# Designing a nanobody against a Uso1/P115-like head domain

The target is a vesicle tethering protein Uso1/P115-like head domain-containing protein from Strongyloidea.

Target sequence: MLKKPVFIPSLLAAIDDYDITVRRVGIQLLTSLLRHRGPEVQAAVMAQPTGVPHLVDIVHDRREVVRNEAVLMLCELSRSNSQIQQLLAYENTFVHLLDIIDTEPLDSIIIEDCLFVILNLLRKNAMNQQLFRENNLIARLCVVLNAFLYGSEEEPDGGEWVKQRTANIIFLLQVIRSLVSPDNSGTNTHAAQKAIHQTSSFYHCS

Starting nanobody, numbered sequentially: QVQLVESGGGLVQVGGSLRLSCVVSGSISDYYRMGWYRQAPGKRREMVADISHAGYAKYAGSVKGRFTISRDNAKKTSYLQMNNVKPEDTGVYYCRLISIEVYWGQGTQVTVSS

Backbone model:
């Protein structure tokens, strides 16, 4: 019999608190519990009537620090649990994460975290891949990739900025490759395949 | 076929204002980014401003606080409001659209005179 975390209903309440410090502590504790007791905490979240929808809504928090911590929580929540991965996709998580990516500098660490969640939801999940395609979200990935390839960002000297931007591109390519299928008839799929080929050539010419 | 049509370029006095427009014609996806670039004689083309689909703007340091990029998604149009222009703002201004493919306009000349 799995141990039920006693605190899950309390953590869900804390995440809604007026006080940002209480919201952050609630999210950080949930993330730590997911990291150390993943299957038990996942089961407890699913036992709550609105558990997963509630956690997805946190990515809309107006405070950037709370939003970013919510994305980190989703990284852990989405690990190795196909039922939660399907629920997250159903709750429109793909669009929410892509919206965050649209607002961030291309070298932002949060882009990697958003892409990691997206990849967790797509990898080895044909239903979620189909949902992604049906909502025309491959086109949004192509726009993001083109922003990396053709966007003019002021580039500081090498180091962490270059390393983080490269990590973001690598994760983006992994997401796109998880969606490519021989049977796709959409123009967006062909554009994604072309973009992968061009990106591979670009990196070989460094 | 997608085309970008720039307008609003011309002669402007130092310290003056000018507004550039770029209209997207043709069939494109609903999600795209727009930007403005410029090229002075003998110099490389440089980014001036970029605006995401959601309306988040970025600016080159040389134009921050003086230029404002905006977009009207219903009209598929991007605007560059140029205020307090300087002689170094002289050049050909190009509209760029990032969609599934990348498109460039043909450019519009801006000349800052004293």
């Amino acid at each position: 019999m799995l141990k039920k975390p006693v605190f899950i209903p309390s953590l869900l309440a804390a995440i809604d608190d007026y006080d940002i410090t209480v919201r952050r502590v609630g999210i950080q504790l949930l993330t730590s519990l997911l990291r150390h007791r993943g299957p038990e905490v996942q089961a407890a979240v699913m036992a709550q009537p609105t558990g997963v929808p509630h956690l997805v809504d946190i990515v809309h928090d107006r405070r950037e620090v709370v939003r970013n911590e919510a994305v980190l929580m989703l990284c852990e929540l989405s690990r190795s649990n196909s039922q939660i991965q399907q629920l997250l996709a159903y709750e429109n998580t793909f669009v929410h994460l892509l919206d965050i990516i649209d607002t961030e500098p291309l070298d932002s660490i949060i882009i990697e975290d958003c892409l990691f969640v997206i990849l967790n939801l797509l990898r080895k999940n044909a239903m979620n891949q189909q949902l992604f395609r049906e909502n025309n979200l491959i086109a949004r990935l192509c726009v993001v990739l083109n922003a990396f390839l053709y966007g003019s960002e002021e580039e500081p000297d090498g180091g962490e900025w270059v390393k983080q931007r490269t990590a973001n591109i690598i994760f983006l390519l992994q997401v796109i490759r998880s969606l490519v299928s021989p049977d796709n008839s959409g123009t967006n799929t062909h554009a994604a395949q072309k973009a992968i080929h061009q990106t591979s050539s670009f990196y070989h010419c460094s | 076929q997608v085309q970008l049509v720039e307008s609003g370029g011309g002669l402007v006095q130092v310290g003056g204002s000018l507004r550039l427009s770029c209209v997207v014609s043709g069939s494109i996806s609903d999600y795209y980014r727009m930007g403005w670039y410029r090229q002075a004689p003998g110099k490389r083309r440089e980014m001036v401003a970029d605006i995401s689909h959601a309306g988040y703007a970025k600016y080159a340091g040389s134009v921050k606080g003086r230029f404002t990029i905006s977009r009207d998604n219903a009209k598929k149009t991007s605007y560059l409001q140029m205020n307090n222009v300087k002689p170094e703002d002289t050049g050909v201004y190009y509209c760029r659209l990032i969609s599934i493919e990348v498109y460039w306009g043909q450019g519009t000349q801006v000349t800052v005179s004293s």

All structures here are computed, and every change in binding reflects a model's assessment of the interface rather than a measurement.

## The CDR loops around target Asp102 and Asn146

The His53→Asn, Ser99→Ala, Glu101→Leu mutant, modelled with the target, seems no different as a binder, so the starting design remains the incumbent. Binder positions 53 and 99 keep their hydrogen bonds to target Asp102 and Asn146 respectively. Both bonds use the binder's backbone, which may explain the tolerance. Position 101 only grazes the target.

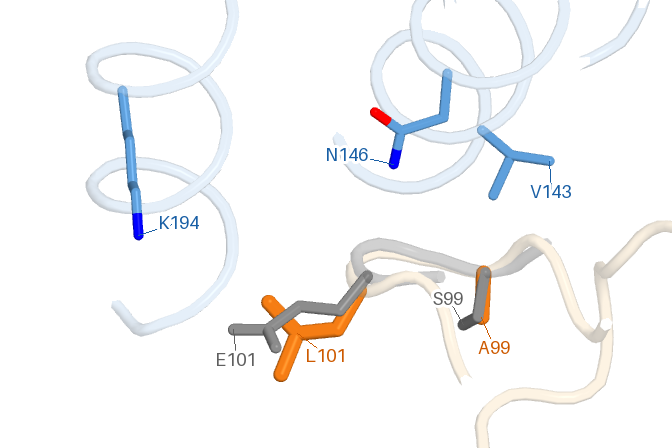
Ser99→Ala and Glu101→Leu near target Val143, Asn146 and Lys194, with old side chains gray, new ones orange and target residues blue. Throughout, dashed lines are the polar contacts of just the one model drawn; a bond that most other predictions lack is treated as absent in the text.

Status of His53→Asn, Ala54→Leu and Glu101→Leu: predicted affinity improves, and all three carry forward. Leu54 keeps alanine's backbone hydrogen bond to target Asp102 and adds packing against Asp99 and Asp102. The other two mutations also appeared in the neutral first mutant, so leucine's longer reach is the likeliest source of the gain.

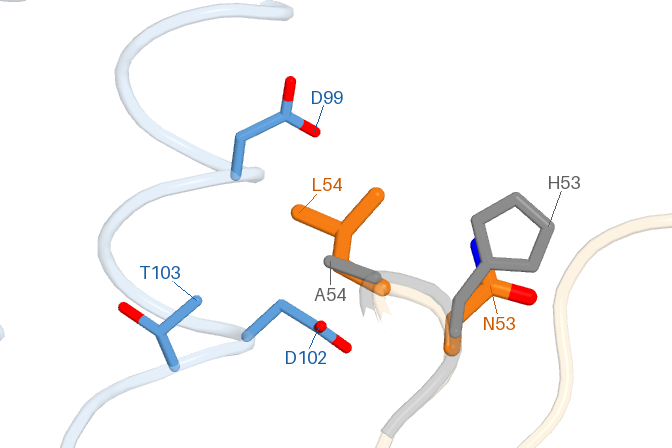
Ala54→Leu and His53→Asn beside target Asp99, Asp102 and Thr103.

Grafting Arg33→Asp, Arg96→Asn and Ser99→Arg onto the incumbent is predicted to loosen its grip severely, leaving no reliable pose. Binder Arg33 made a salt bridge and hydrogen bond with target Asp102 and touched Val143, while Arg96 bonded to the backbone of target Tyr150. Aspartate could repel Asp102, asparagine may fall short, and Arg99 adds bulk, but these effects cannot be separated.

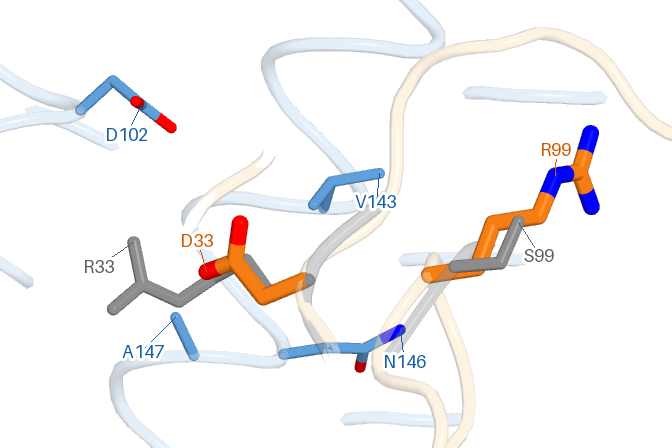
Ser99→Arg and Arg33→Asp laid onto the earlier pose, with target Asp102, Val143, Asn146 and Ala147.

The Tyr31→Gln, Asn53→Arg mutant is a far weaker binder in the model, with no dependable placement. In CDR1, Tyr31 hydrogen-bonds to target Asp102 and rests against Asp102, Arg140 and Val143. Glutamine can hydrogen-bond but lacks that broad ring. Arg53 could also disturb CDR2.

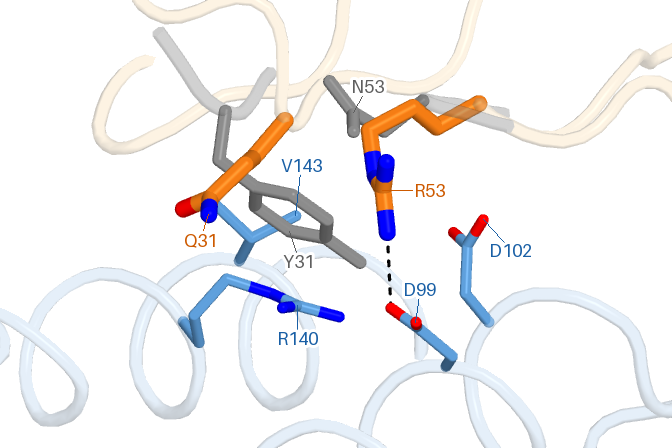
Tyr31→Gln and Asn53→Arg near target Asp99, Asp102, Arg140 and Val143.

For Tyr31→Ile with Tyr56→Val, computed affinity falls sharply and the docking becomes uncertain. Isoleucine is hydrophobic but cannot supply tyrosine's hydrogen bond to target Asp102. Valine simultaneously replaces the ring that lay against target Thr103, so either mutation could contribute.

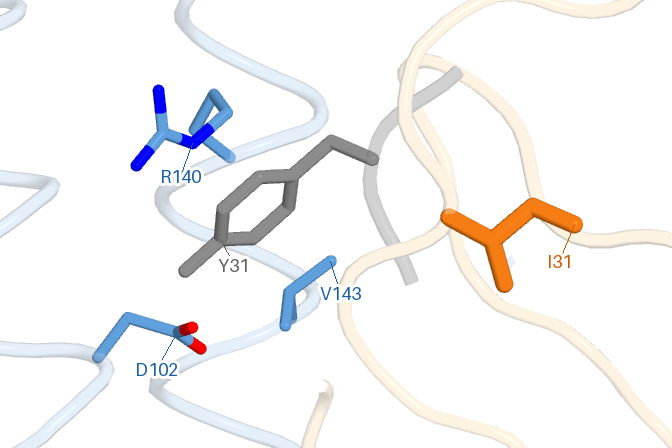
Tyr31→Ile beside target Asp102, Arg140 and Val143.

Adding Ile100→Glu, Leu101→Asn and Val102→Ile to the incumbent weakens its predicted hold. These CDR3 positions keep their partners: 100 touches target Ala139 and bonds through its backbone to Asn146, 101 stays peripheral, and 102 lies against Asn146 and Tyr150. The contacts don't explain the loss, though placing a charge against nonpolar Ala139 may be costly.

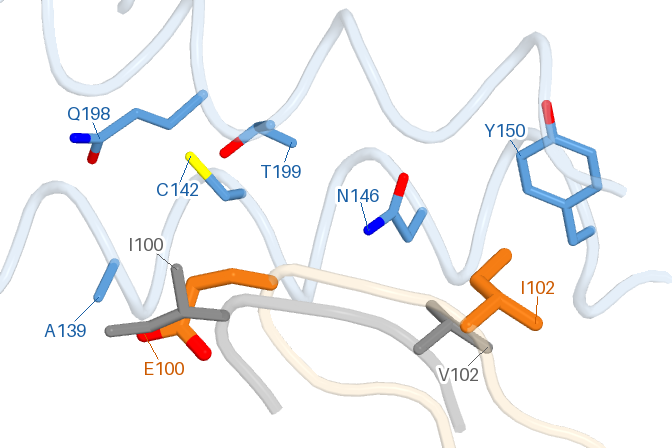
Ile100→Glu and Val102→Ile near target Ala139, Asn146 and Tyr150.

## Binder Tyr31, Tyr32 and their partner mutations

Modelled with the target, the Tyr32→Pro, Leu54→Gln mutant looks much weaker and finds no convincing pose. Binder Tyr32 only brushed target Val143, but proline restricts the backbone and might displace neighbouring Tyr31 and Arg33. Glutamine also makes the side chain covering target Asp99 and Asp102 polar.

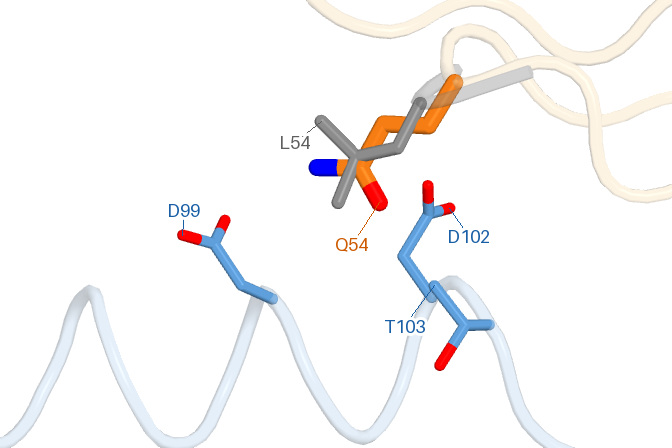
Leu54→Gln beside target Asp99, Asp102 and Thr103.

With Tyr32→Lys, Asn53→Ser and Ile98→Glu, predicted affinity drops steeply and the binding mode is unresolved. Binder Ile98 sat against target Asn146, where glutamate might pay a penalty for shedding water. Losing the Tyr32 ring could also unsettle CDR1, while the backbone bond at 53 says little about serine's effect.

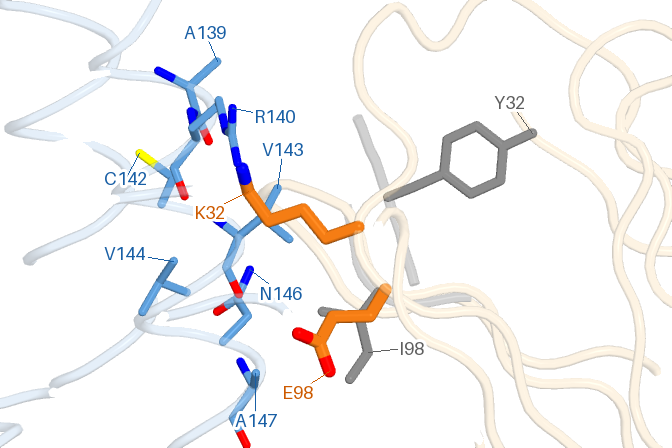
Ile98→Glu and Tyr32→Lys laid onto the earlier pose, near target Val143, Asn146 and Ala147.

Grafting on Tyr31→Ile and Ser99→Ala greatly loosens the modelled grip, and no trustworthy complex emerges. Ala99 preserved its backbone bond to target Asn146 in the first mutant. Suspicion therefore falls on the loss of binder Tyr31, with its hydroxyl at target Asp102 and its ring against Arg140 and Val143.

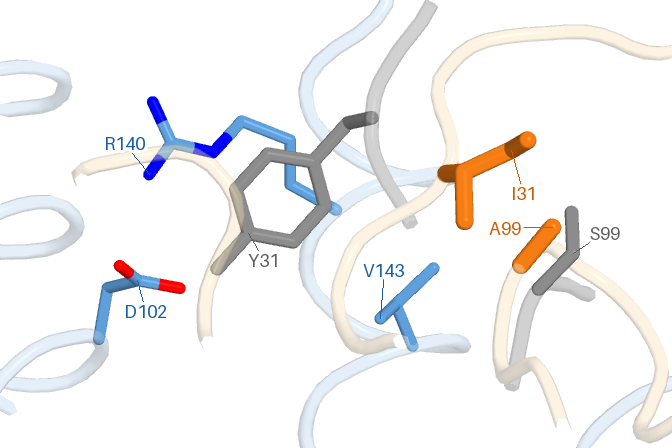
Tyr31→Ile and Ser99→Ala laid onto the earlier pose, with target Asp102, Arg140 and Val143.

The Tyr31→Val, Leu101→Tyr mutant is predicted to be a far poorer binder, with no settled orientation. Binder Leu101 merely skimmed target Asn146 and Gln198. Its replacement could matter, but the simpler reading is that valine can neither span Tyr31's patch nor bond to target Asp102.

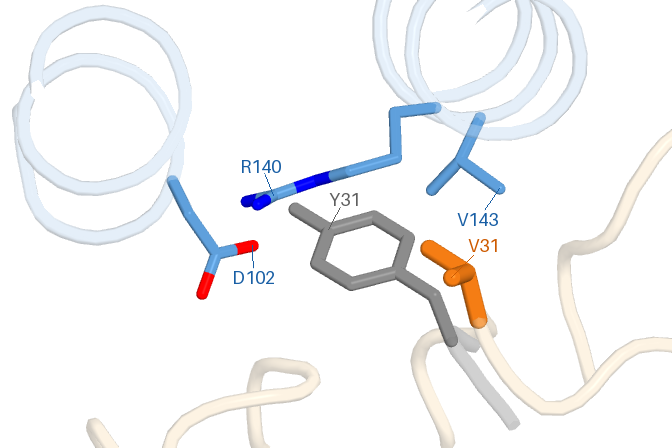
Tyr31→Val beside target Asp102, Arg140 and Val143.

Status of Tyr31→Ile plus Ile100→Glu: computed affinity is greatly diminished, and the pose is unreliable. This removes the binder's tyrosine bond to target Asp102 and puts a charge where Ile100 met target Ala139. Glu100 still allowed docking earlier, which again implicates position 31.

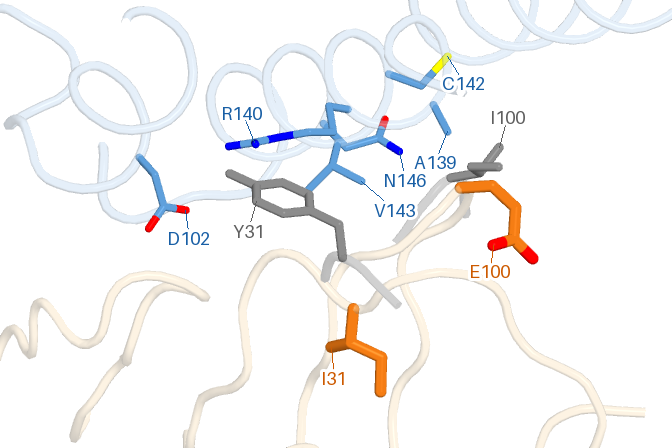
Ile100→Glu and Tyr31→Ile laid onto the earlier pose, near target Asp102, Ala139, Val143 and Asn146.

Introducing Tyr32→Leu, Ser52→Thr and Asn53→Asp is expected to weaken the hold drastically, with no credible docking. Binder Ser52 and the backbone of Asn53 both hydrogen-bonded to target Asp102. Threonine's extra methyl might crowd that site, Asp53 brings like charges together, and Leu32 may alter CDR1.

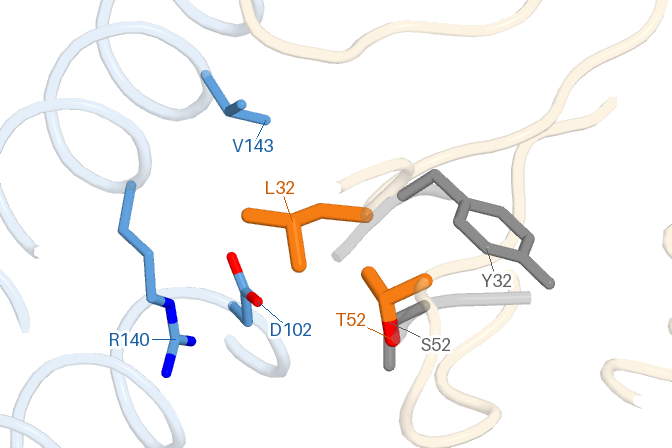
Tyr32→Leu and Ser52→Thr near target Asp102, Arg140 and Val143.

## Target Thr103 and the helix around Asn146

The Tyr56→Ser, Ser99→Ala mutant is seemingly a stronger binder in the model and becomes the incumbent. Tyr56 simply leaned on target Thr103, whereas Ser56 keeps contact and adds a hydrogen bond to its backbone. Ala99 retains the backbone bond to target Asn146. The gain probably comes from serine holding a hydroxyl close to the CDR2 main chain, although neither mutation is tested alone.

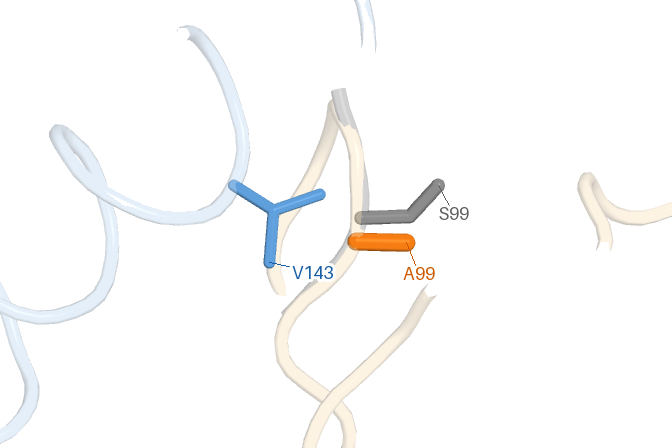
Ser99→Ala beside target Val143.

For Tyr32→Trp, Asn53→Thr and Leu101→Phe, predicted affinity declines. Thr53 gains a hydrogen bond to target Asp102, Phe101 remains marginal, and Trp32 makes no consistent contact. Meanwhile the binder's unchanged Tyr31 loses its hydrogen bond to Asp102 and its packing on Asp102 and Val143. That loss plausibly outweighs the new bond, perhaps because the bulkier neighbour shifts CDR1.

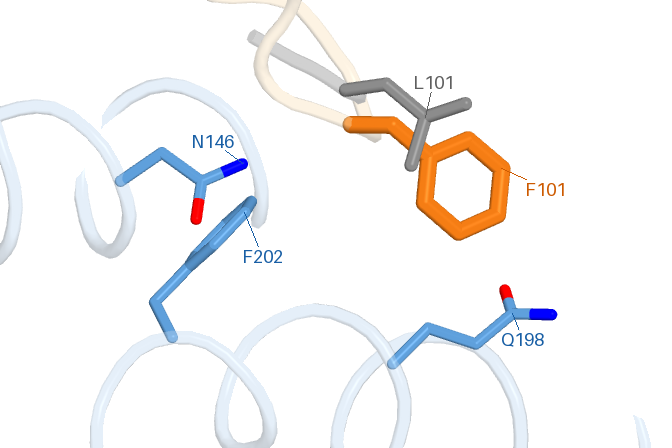
Leu101→Phe near target Asn146, Gln198 and Phe202.

Grafting Lys58→His, Ile98→Tyr and Leu101→Gln onto the incumbent leaves its computed grip about the same, so they are not kept. Tyr98 extends isoleucine's contact with target Asn146 and Ala147 to Tyr150 and Gly151, and binder Arg96 now also packs against Tyr150. His58 just reaches target Thr103 and Pro105, where lysine had no stable contact, and Gln101 stays at the edge. Broader contact brings no evident benefit here.

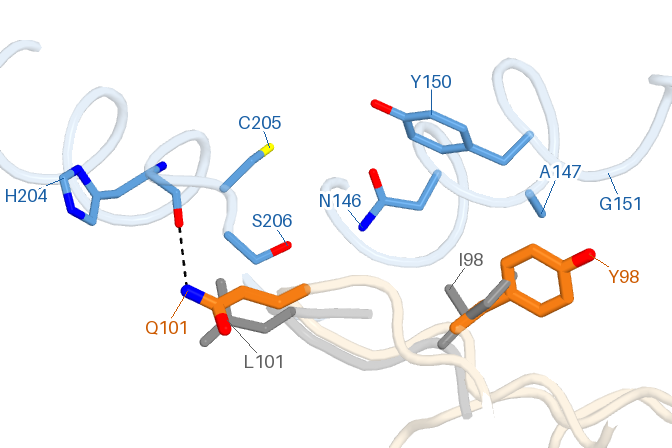
Ile98→Tyr and Leu101→Gln near target Asn146, Ala147, Tyr150 and Gly151.

The Leu54→Phe, Ser56→Thr, Ile100→Tyr mutant is modelled as a much weaker binder that cannot be placed with confidence. Binder Leu54 fitted against target Asp99, Asp102 and Thr103, Ser56 bonded to Thr103, and Ile100 met Ala139. All three side chains grow, so crowding is plausible, but no single mutation can be blamed.

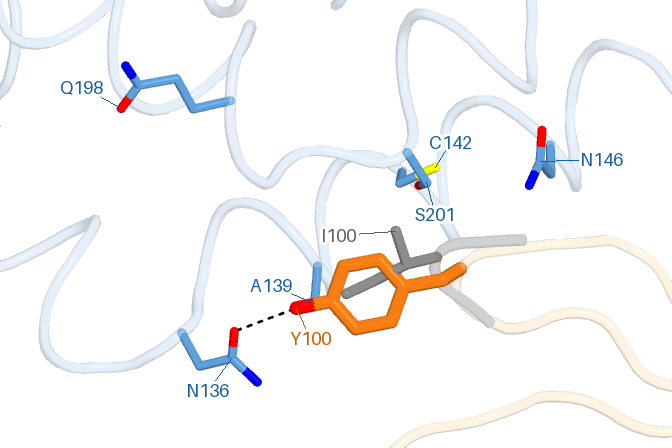
Ile100→Tyr near target Ala139, Cys142, Asn146 and Gln198.

## What the target wants from a binder

The best design carries His53→Asn, Ala54→Leu, Tyr56→Ser, Ser99→Ala and Glu101→Leu. It is predicted to bind far better than the starting nanobody, with a confidently modelled interface.

Final sequence: QVQLVESGGGLVQVGGSLRLSCVVSGSISDYYRMGWYRQAPGKRREMVADISNLGSAKYAGSVKGRFTISRDNAKKTSYLQMNNVKPEDTGVYYCRLIAILVYWGQGTQVTVSS

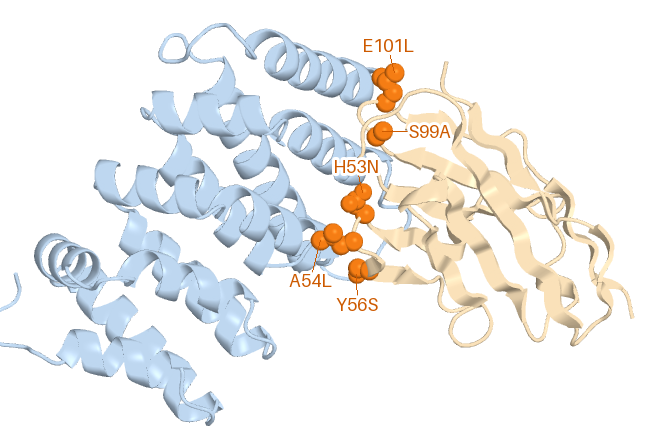
The final complex, with the target pale blue, the binder pale orange and the changed side chains as orange spheres.

Around target Asp102, the predictions favor a cluster of hydrogen bonds from binder Tyr31, Arg33, Ser52 and the backbone at 53 and 54. Tyr31 has the strongest case for preservation: its ring also covers target Arg140 and Val143, and every mutant replacing it loses a reliable pose. Nearby, the models prefer a medium-sized aliphatic leucine at 54 and a small hydroxyl-bearing serine at 56, facing target Thr103.

Along the target helix from Ala139 to Tyr150, they favor hydrophobic side chains at binder 98, 100 and 102, backbone bonds from 99 and 100 to Asn146, and Arg96 reaching the Tyr150 backbone. Position 99 accepts serine or alanine, 98 can accommodate tyrosine, and 101 appears comparatively permissive.

The predictions argue against replacing binder Tyr31 or its neighbour Tyr32, putting acidic residues at 33, 53, 98 or 100, and enlarging 54, 56 and 100 together. These warnings all come from combined mutations, so they are firmer for the combinations than for any one residue.